# Designing an antibody Fv against a Thomasclavelia DNA-packaging protein

Target, a DNA-packaging protein from Thomasclavelia, or possibly one domain of it (residues unprefixed): MDQKNKSFYLEKIKILLDIDDTDIYDSKIEILLSGAINTLKKAGIPEIEKDSELATNYAICLALETSKLMDMDFNSDILQRLYITSVVTLRTEFTDEK

Starting Fv (heavy chain H:, light chain L:, each numbered sequentially): VH: EVQLVQSGPELKKPGASVKVSCKASGYEFTEYRINWVRQAPGQGLEWMGWIKTNTGEQTYADDFKGRFVFSLDTSVSTAYLQISSLKAEDTAVYYCERRGLRANWGQGTLVTVSS VL: DIQVTQSPSSLSASVGDRVTITCITSTDTLNNLNWYQQKPGKVPKLLISGASYRAPGVPSRFSGSGSGTDFTLTISSLQPEDVATYYCLQHFNYPRTFGQGTKVEIK

The two are predicted to dock like this:
């Protein structure tokens, strides 16, 4: 993932996890973002460009996967519901139709 | 206790410059961004942008790219807003704000630009 | 930019009335929406974060609801000290954008 996309998703993840007020965890989050990207690839979801209509769905998936890797006590029913919808949307876009 | 204390009111002529300060206390200054918000007389709130206090990286809303510059002096836990080539429409109250568990706003700095 | 539209722009109500202020965003904010109160001559004060979470010290008569693009601030029983202008703010996309404000007055 190039630096422009990485910076975009880093900031979106931070907003979704309500930690965008601080930058002290950014180095750790960037490492975990790479892990989250790979986890989604294994699930059939490729890297998605920041300008894509699917960028928000991808950011939601990255945020939840990143939160798991951070071992955060993450309490957001809304983000978890959005994750389920986003995974379905993304898998529909990239399964078997190629 | 988190506090953001801003510099006092400014009266300026068109074409001049102004530098508003925002001194932070009660927390580790370099751990939290500082946002800037404008409120013209009788108008609503307008987000201007933020500065990352650990790196100095700045982000501006489109209307504030150019004459508006954010800066820091971390040795005194202070953020600055500098406005160059002042225009009458720059007359406003300027707030600094730190987001977090509890939002904290500076008291505002009135900048008046008048001939 | 995400457009944020508040309604009404102003209202006048009696003490004890239920007051409802609406904020509509042009795209889904994923509940990254705050409500602020600004009393005359004062600095803005955070009331609600994350669409529905009251900030510390905010009276229980203030509540936030909604999701997606449609959000509501409710004052269940208007008090004299609630005279203020109320703003919503979306903070999911940059630039962060405030609503135009809703001025609340007592009849």

Every structure and binding effect described here is a computational prediction, not a measurement.

## Trial 1

H:Y32F, L:N31Y and L:N93D together leave predicted affinity about level, so the starting design remains the running best. H:F32 keeps its contact with D21 and adds T22, while L:D93 turns a hydrogen bond to K12 into a salt bridge. However, L:Y31 finds no steady partner where asparagine touched I78, and its neighbours lose contact with I15 and L16. The gains and losses may cancel.

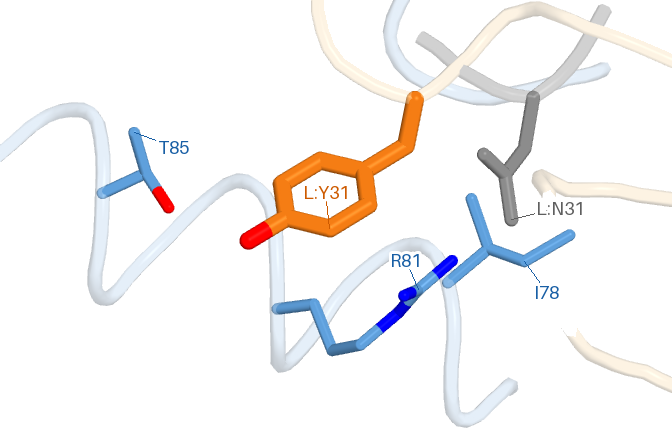
L:N31Y near I78, R81 and T85, with the old side chain gray, the new one orange and target residues blue. Dashes in these pictures mark polar contacts in a single prediction; a bond that most other predictions lack is treated as absent in the text.

## Trial 2

With L:L30M, L:F92D and L:N93Q, the design is far less likely to bind, by the model. Previously, L:L30 lay against L16, I60 and L82, L:F92 against K12, L16 and T56, and L:N93 hydrogen-bonded to K12. The variant has no reliable pose, so its contacts cannot be read. Putting a charge on a largely nonpolar helical surface is one plausible cost.

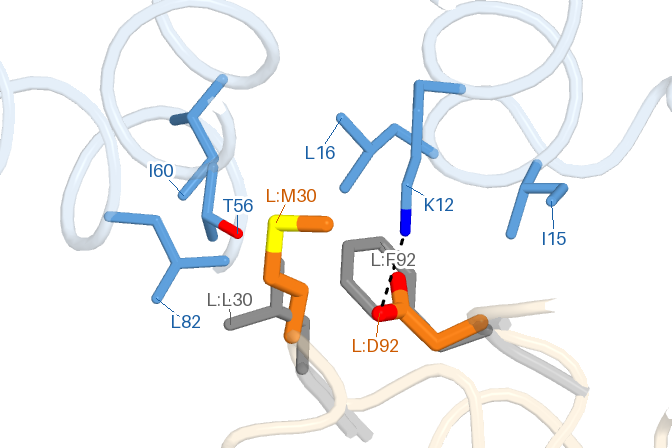
L:L30M and L:F92D beside K12, I15, L16, T56, I60 and L82.

## Trial 3

The combination of H:E31Q, H:R33F and H:N54H is predicted to be very harmful. Positions H:31 and H:54 keep their contacts. H:R33, though close to the like-charged K14, formed salt bridges with E11 and D23 and a hydrogen bond to the D20 backbone. Phenylalanine rests against the same loop but can make none of these, and the H:K52 bridge to D23 also goes. This acidic region probably needs a positive partner.

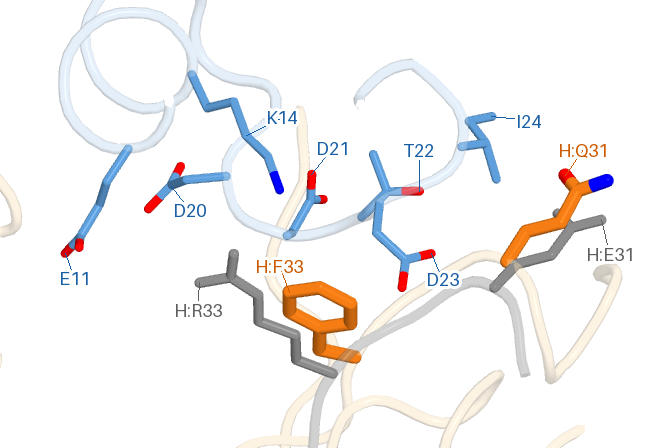
H:R33F and H:E31Q with E11, K14 and the loop from D20 to I24.

## Trial 4

H:E31D alone is predicted to be harmless but no improvement, and is not kept. Both residues touch I24 and hydrogen-bond to T22 through their own backbone, a bond that shortening the side chain need not disturb.

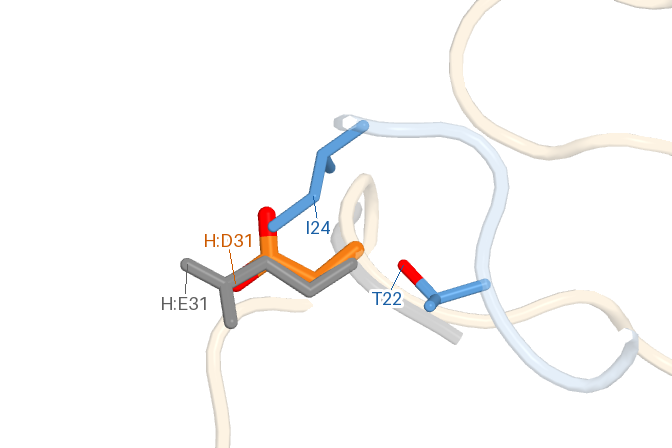
H:E31D next to T22 and I24.

## Trial 5

Predicted affinity increases with H:L101D, L:L30Y and L:N31G, and this design becomes the running best. In CDR-L1, L:Y30 keeps leucine's contacts with I60 and L82 and trades L16 for T56, while glycine at L:31 gives up I78. Position H:101 has no steady target contact before or after. A broad ring may cover the helical surface better, but the three changes cannot be separated.

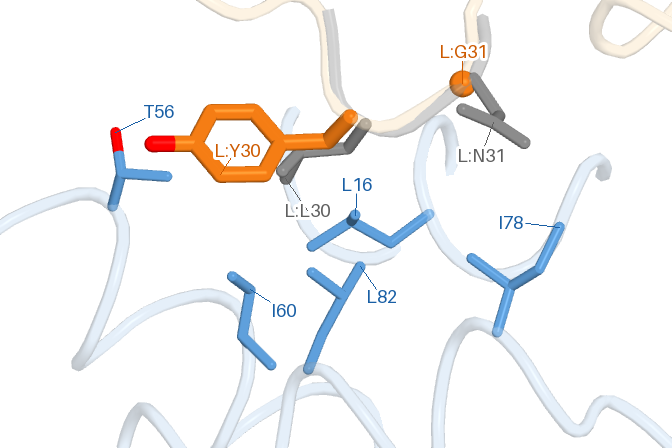
L:L30Y and L:N31G among L16, T56, I60, I78 and L82.

## Trial 6

The L:Y94A variant is predicted to bind worse. This CDR-L3 tyrosine both leans on E11 and hydrogen-bonds to it, and alanine is too short to do either. H:W50 picks up contact with E11, apparently without making up the loss. As a lone change, this is direct evidence that the tyrosine matters in the model.

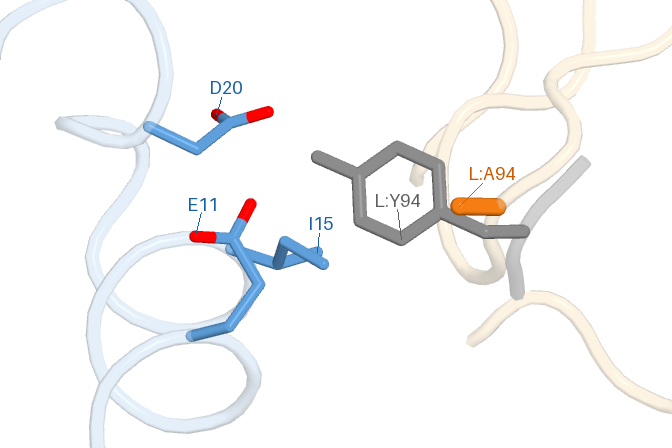
L:Y94A near E11, I15 and D20.

## Trial 7

H:E31D, now made on the trial 5 design, is about even by the score and is set aside. The backbone bond to T22 and the contact with I24 again persist.

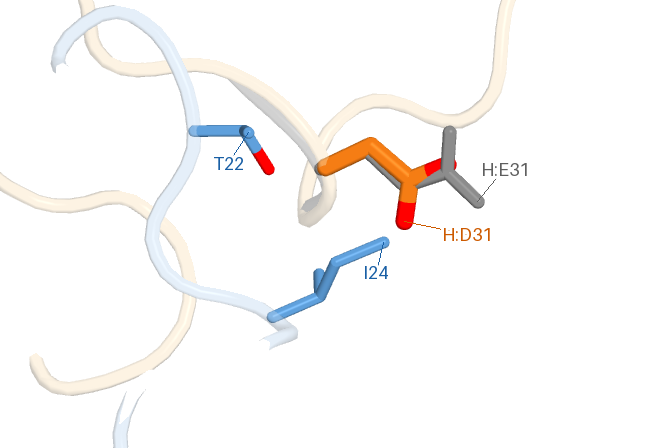
H:E31D alongside T22 and I24.

## Trial 8

Combining H:E31V, L:Y30F and L:N32S makes no clear difference to predicted affinity, and the running best stands. Valine preserves the T22 and I24 contacts without a charge. L:F30 covers T56, I60 and L82 just as tyrosine does, suggesting that the ring matters more than the hydroxyl. L:S32 only grazes I15, a loss perhaps offset by a new backbone bond from H:G100 to D21.

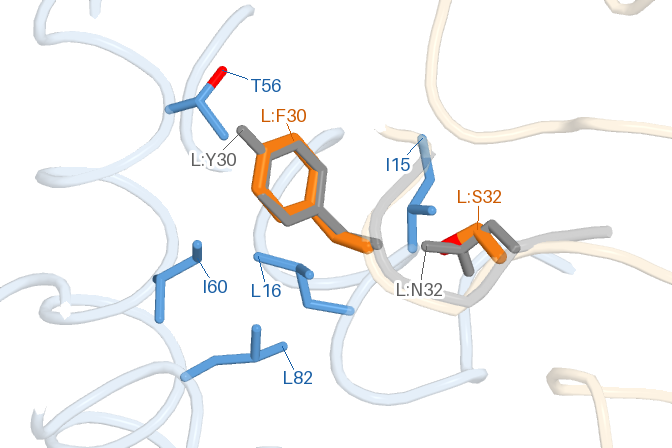
L:Y30F and L:N32S with I15, L16, T56, I60 and L82.

## Trial 9

With H:N54R, H:R99I and L:R96S, predicted affinity decreases. H:R99 in CDR-H3 formed salt bridges with D18 and D20, and L:R96 with D20. Isoleucine merely rests against D21 and T22, and serine has no steady contact. H:R33 also rearranges its hydrogen bonds along the loop. The new arginine at H:54 hardly reaches the target, which suggests that positive charge helps only where it can pair with an acid.

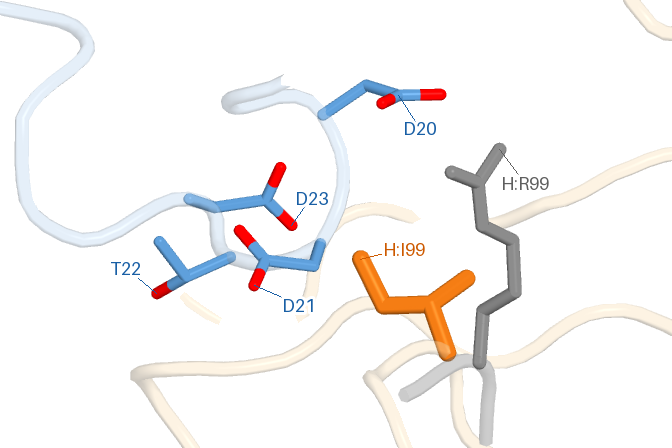
H:R99I by D20, D21, T22 and D23, with the old binder laid onto the new pose.

## Trial 10

H:E31D, L:G31Y and L:N32V give a design that is superior by the score and takes over as the running best. L:Y31 hydrogen-bonds to the L16 backbone and nestles among L16, I78, L79 and L82, where glycine made no steady contact. L:V32 keeps the I15 contact with a nonpolar side chain. Elsewhere, L:H91 bonds to D20 and H:G100 to D21, while H:K52 loses its bridge to D23.

Since H:E31D was neutral twice on its own, the light-chain pair is the likelier source of the gain. Tyrosine at L:31 found no partner in trial 1, so its fit may depend on its neighbours, now L:Y30 and L:V32.

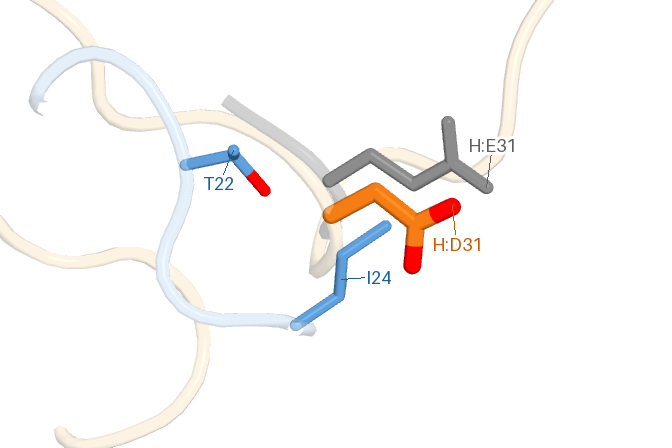
H:E31D close to T22 and I24.

## Trial 11

A design carrying L:Y30R, L:Y31K and the framework change L:S49L is predicted to bind much worse. L:R30 hydrogen-bonds to N57 and still touches I60, but leaves T56 and L82. L:K31 only brushes I78, giving up the rest of tyrosine's contacts. Position L:49 remains marginal, near D18. Flexible, charged side chains are probably poor substitutes for rings on this hydrophobic patch.

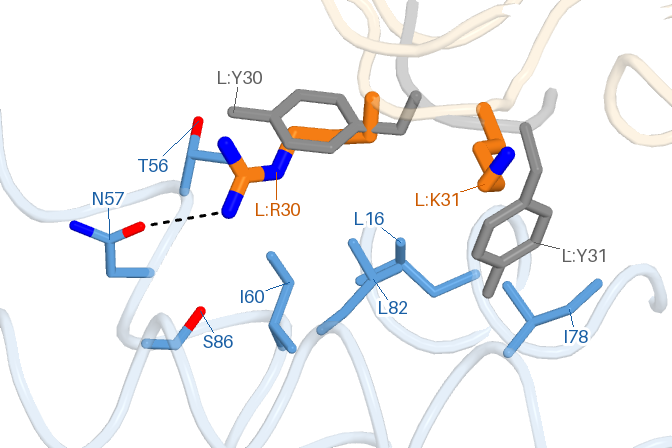
L:Y30R and L:Y31K with L16, T56, N57, I60, I78, L82 and S86.

## Trial 12

Together, L:Y30M, L:V32I and L:F92Q are predicted to be harmful. L:M30 and L:I32 keep their predecessors' contacts, and each adds L16. L:Q92 retains the backbone bond to K12 but loses the ring's packing against L16 and T56, and L:H91 releases D20. Losing the aromatic at L:92 is a plausible cause, consistent with trial 2, though both trials also put methionine at L:30.

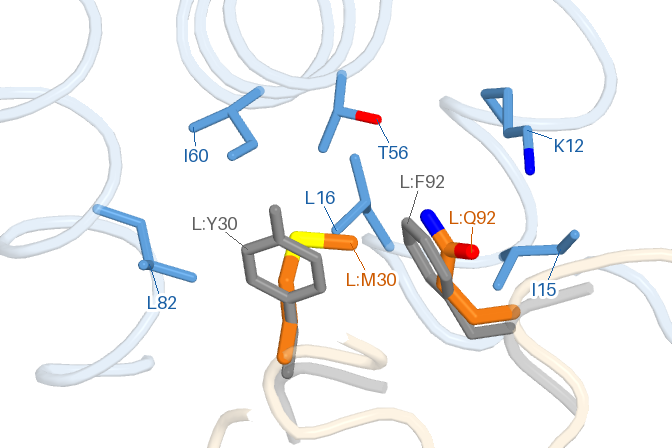
L:Y30M and L:F92Q beside K12, I15, L16, T56, I60 and L82.

## Trial 13

By the model, H:N54G leaves the design about as likely to bind as the running best, which stays. This CDR-H2 asparagine only skims D23, so glycine gives up little. The H:K52 salt bridge to D23 returns without evident benefit.

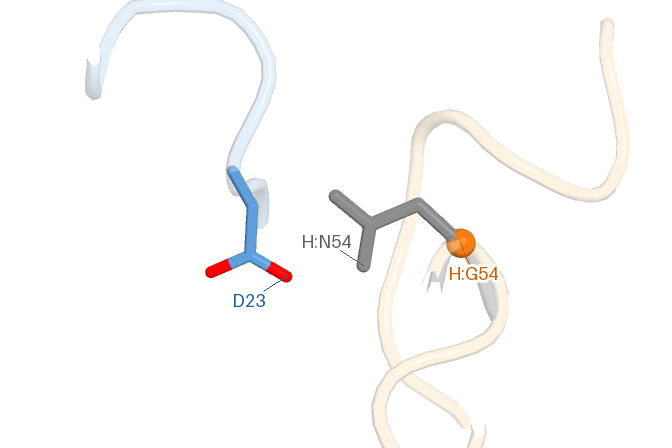
H:N54G near D23.

## Trial 14

H:N54V is predicted to be neutral and is not carried forward. Valine does settle against D23, and the H:K52 bridge reappears, while H:Y32 loses T22. Nonpolar contact with an aspartate at the edge of the interface probably offers little.

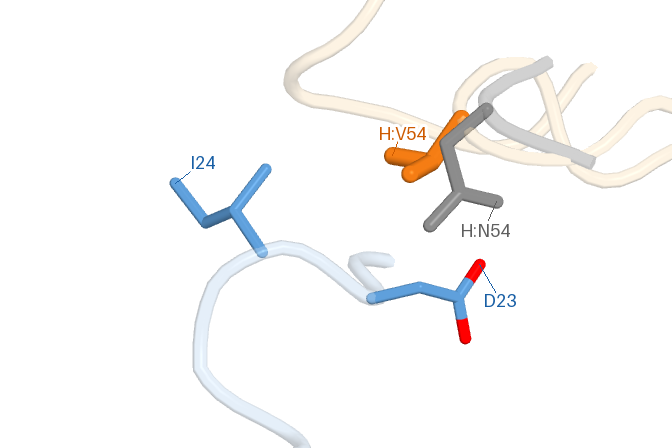
H:N54V next to D23 and I24.

## Trial 15

L:Y53N is predicted to be helpful, and the variant becomes the running best. The CDR-L2 tyrosine made only glancing contact with N75 and S76, whereas asparagine lies against F74 and hydrogen-bonds to N75. L:Y31 and the L:G50 backbone now engage N75 too, although H:R99 loses its bridge to D20. The smaller, polar residue seems to let this target loop sit more snugly against the light chain.

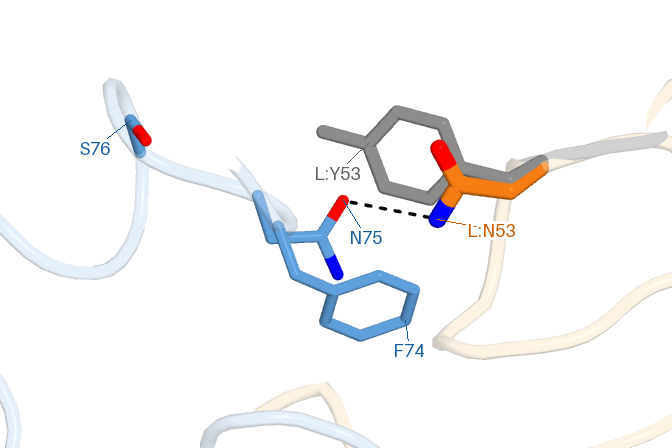
L:Y53N with F74, N75 and S76.

## Trial 16

With H:N54A, H:R99K and L:Y30E, the design is inferior by the score and is dropped. H:K99 bridges both D18 and D20, where arginine held only D18, but the H:G100 bond to D21 is lost. Alanine removes only a faint touch on D23. L:E30 keeps T56 while abandoning I60 and L82, so replacing that ring with a charge is the likeliest cost, though it is not isolated.

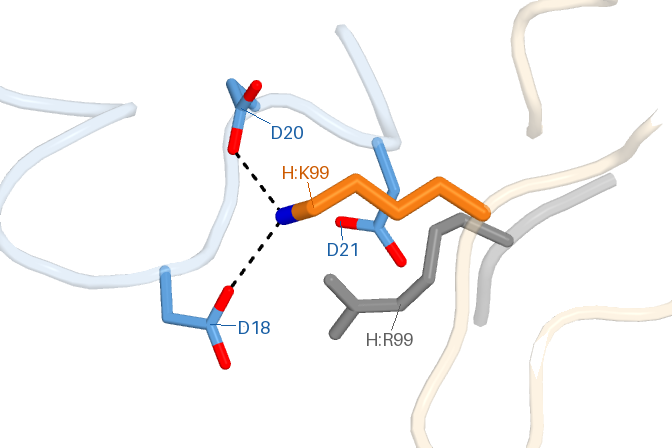
H:R99K facing D18, D20 and D21.

## What this target wants from a binder

The best design overall comes from trial 15: VH: EVQLVQSGPELKKPGASVKVSCKASGYEFTDYRINWVRQAPGQGLEWMGWIKTNTGEQTYADDFKGRFVFSLDTSVSTAYLQISSLKAEDTAVYYCERRGDRANWGQGTLVTVSS VL: DIQVTQSPSSLSASVGDRVTITCITSTDTYYVLNWYQQKPGKVPKLLISGASNRAPGVPSRFSGSGSGTDFTLTISSLQPEDVATYYCLQHFNYPRTFGQGTKVEIK

It differs from the start by H:E31D, H:L101D, L:L30Y, L:N31Y, L:N32V and L:Y53N. It is predicted to bind far better, with a confidently modelled interface.

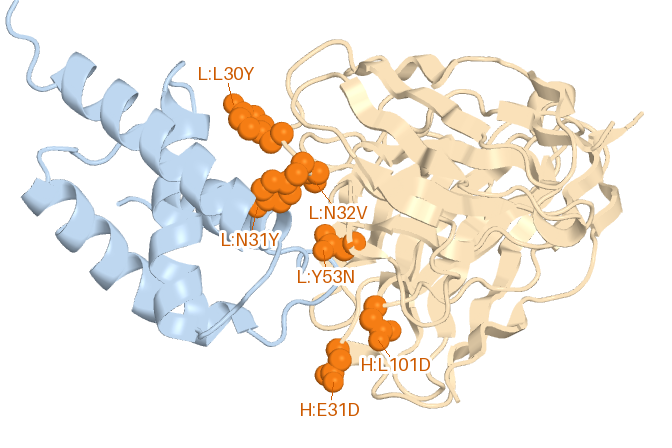
The final complex, with the target pale blue, the binder pale orange and side chains that differ from the start as orange spheres.

On the helical surface formed by I15, L16, T56, I60, I78, L79 and L82, the predictions favor aromatic rings at L:30, L:31 and L:92, alongside valine at L:32. Every design with a charged residue at one of those three ring positions fared worse, although always with other changes present.

Around E11 and the acidic loop from D18 to D23, they favor keeping positive side chains at H:33, H:99 and L:96, again on evidence from combined changes. Single changes support tyrosine at L:94 against E11, and the small, polar asparagine at L:53 against F74 and N75. Positions H:31 and H:54 tolerate several side chains and offer little on their own.

The predictions thus argue against charging the hydrophobic patch, stripping arginines from the acidic loop, or trimming L:Y94 to alanine.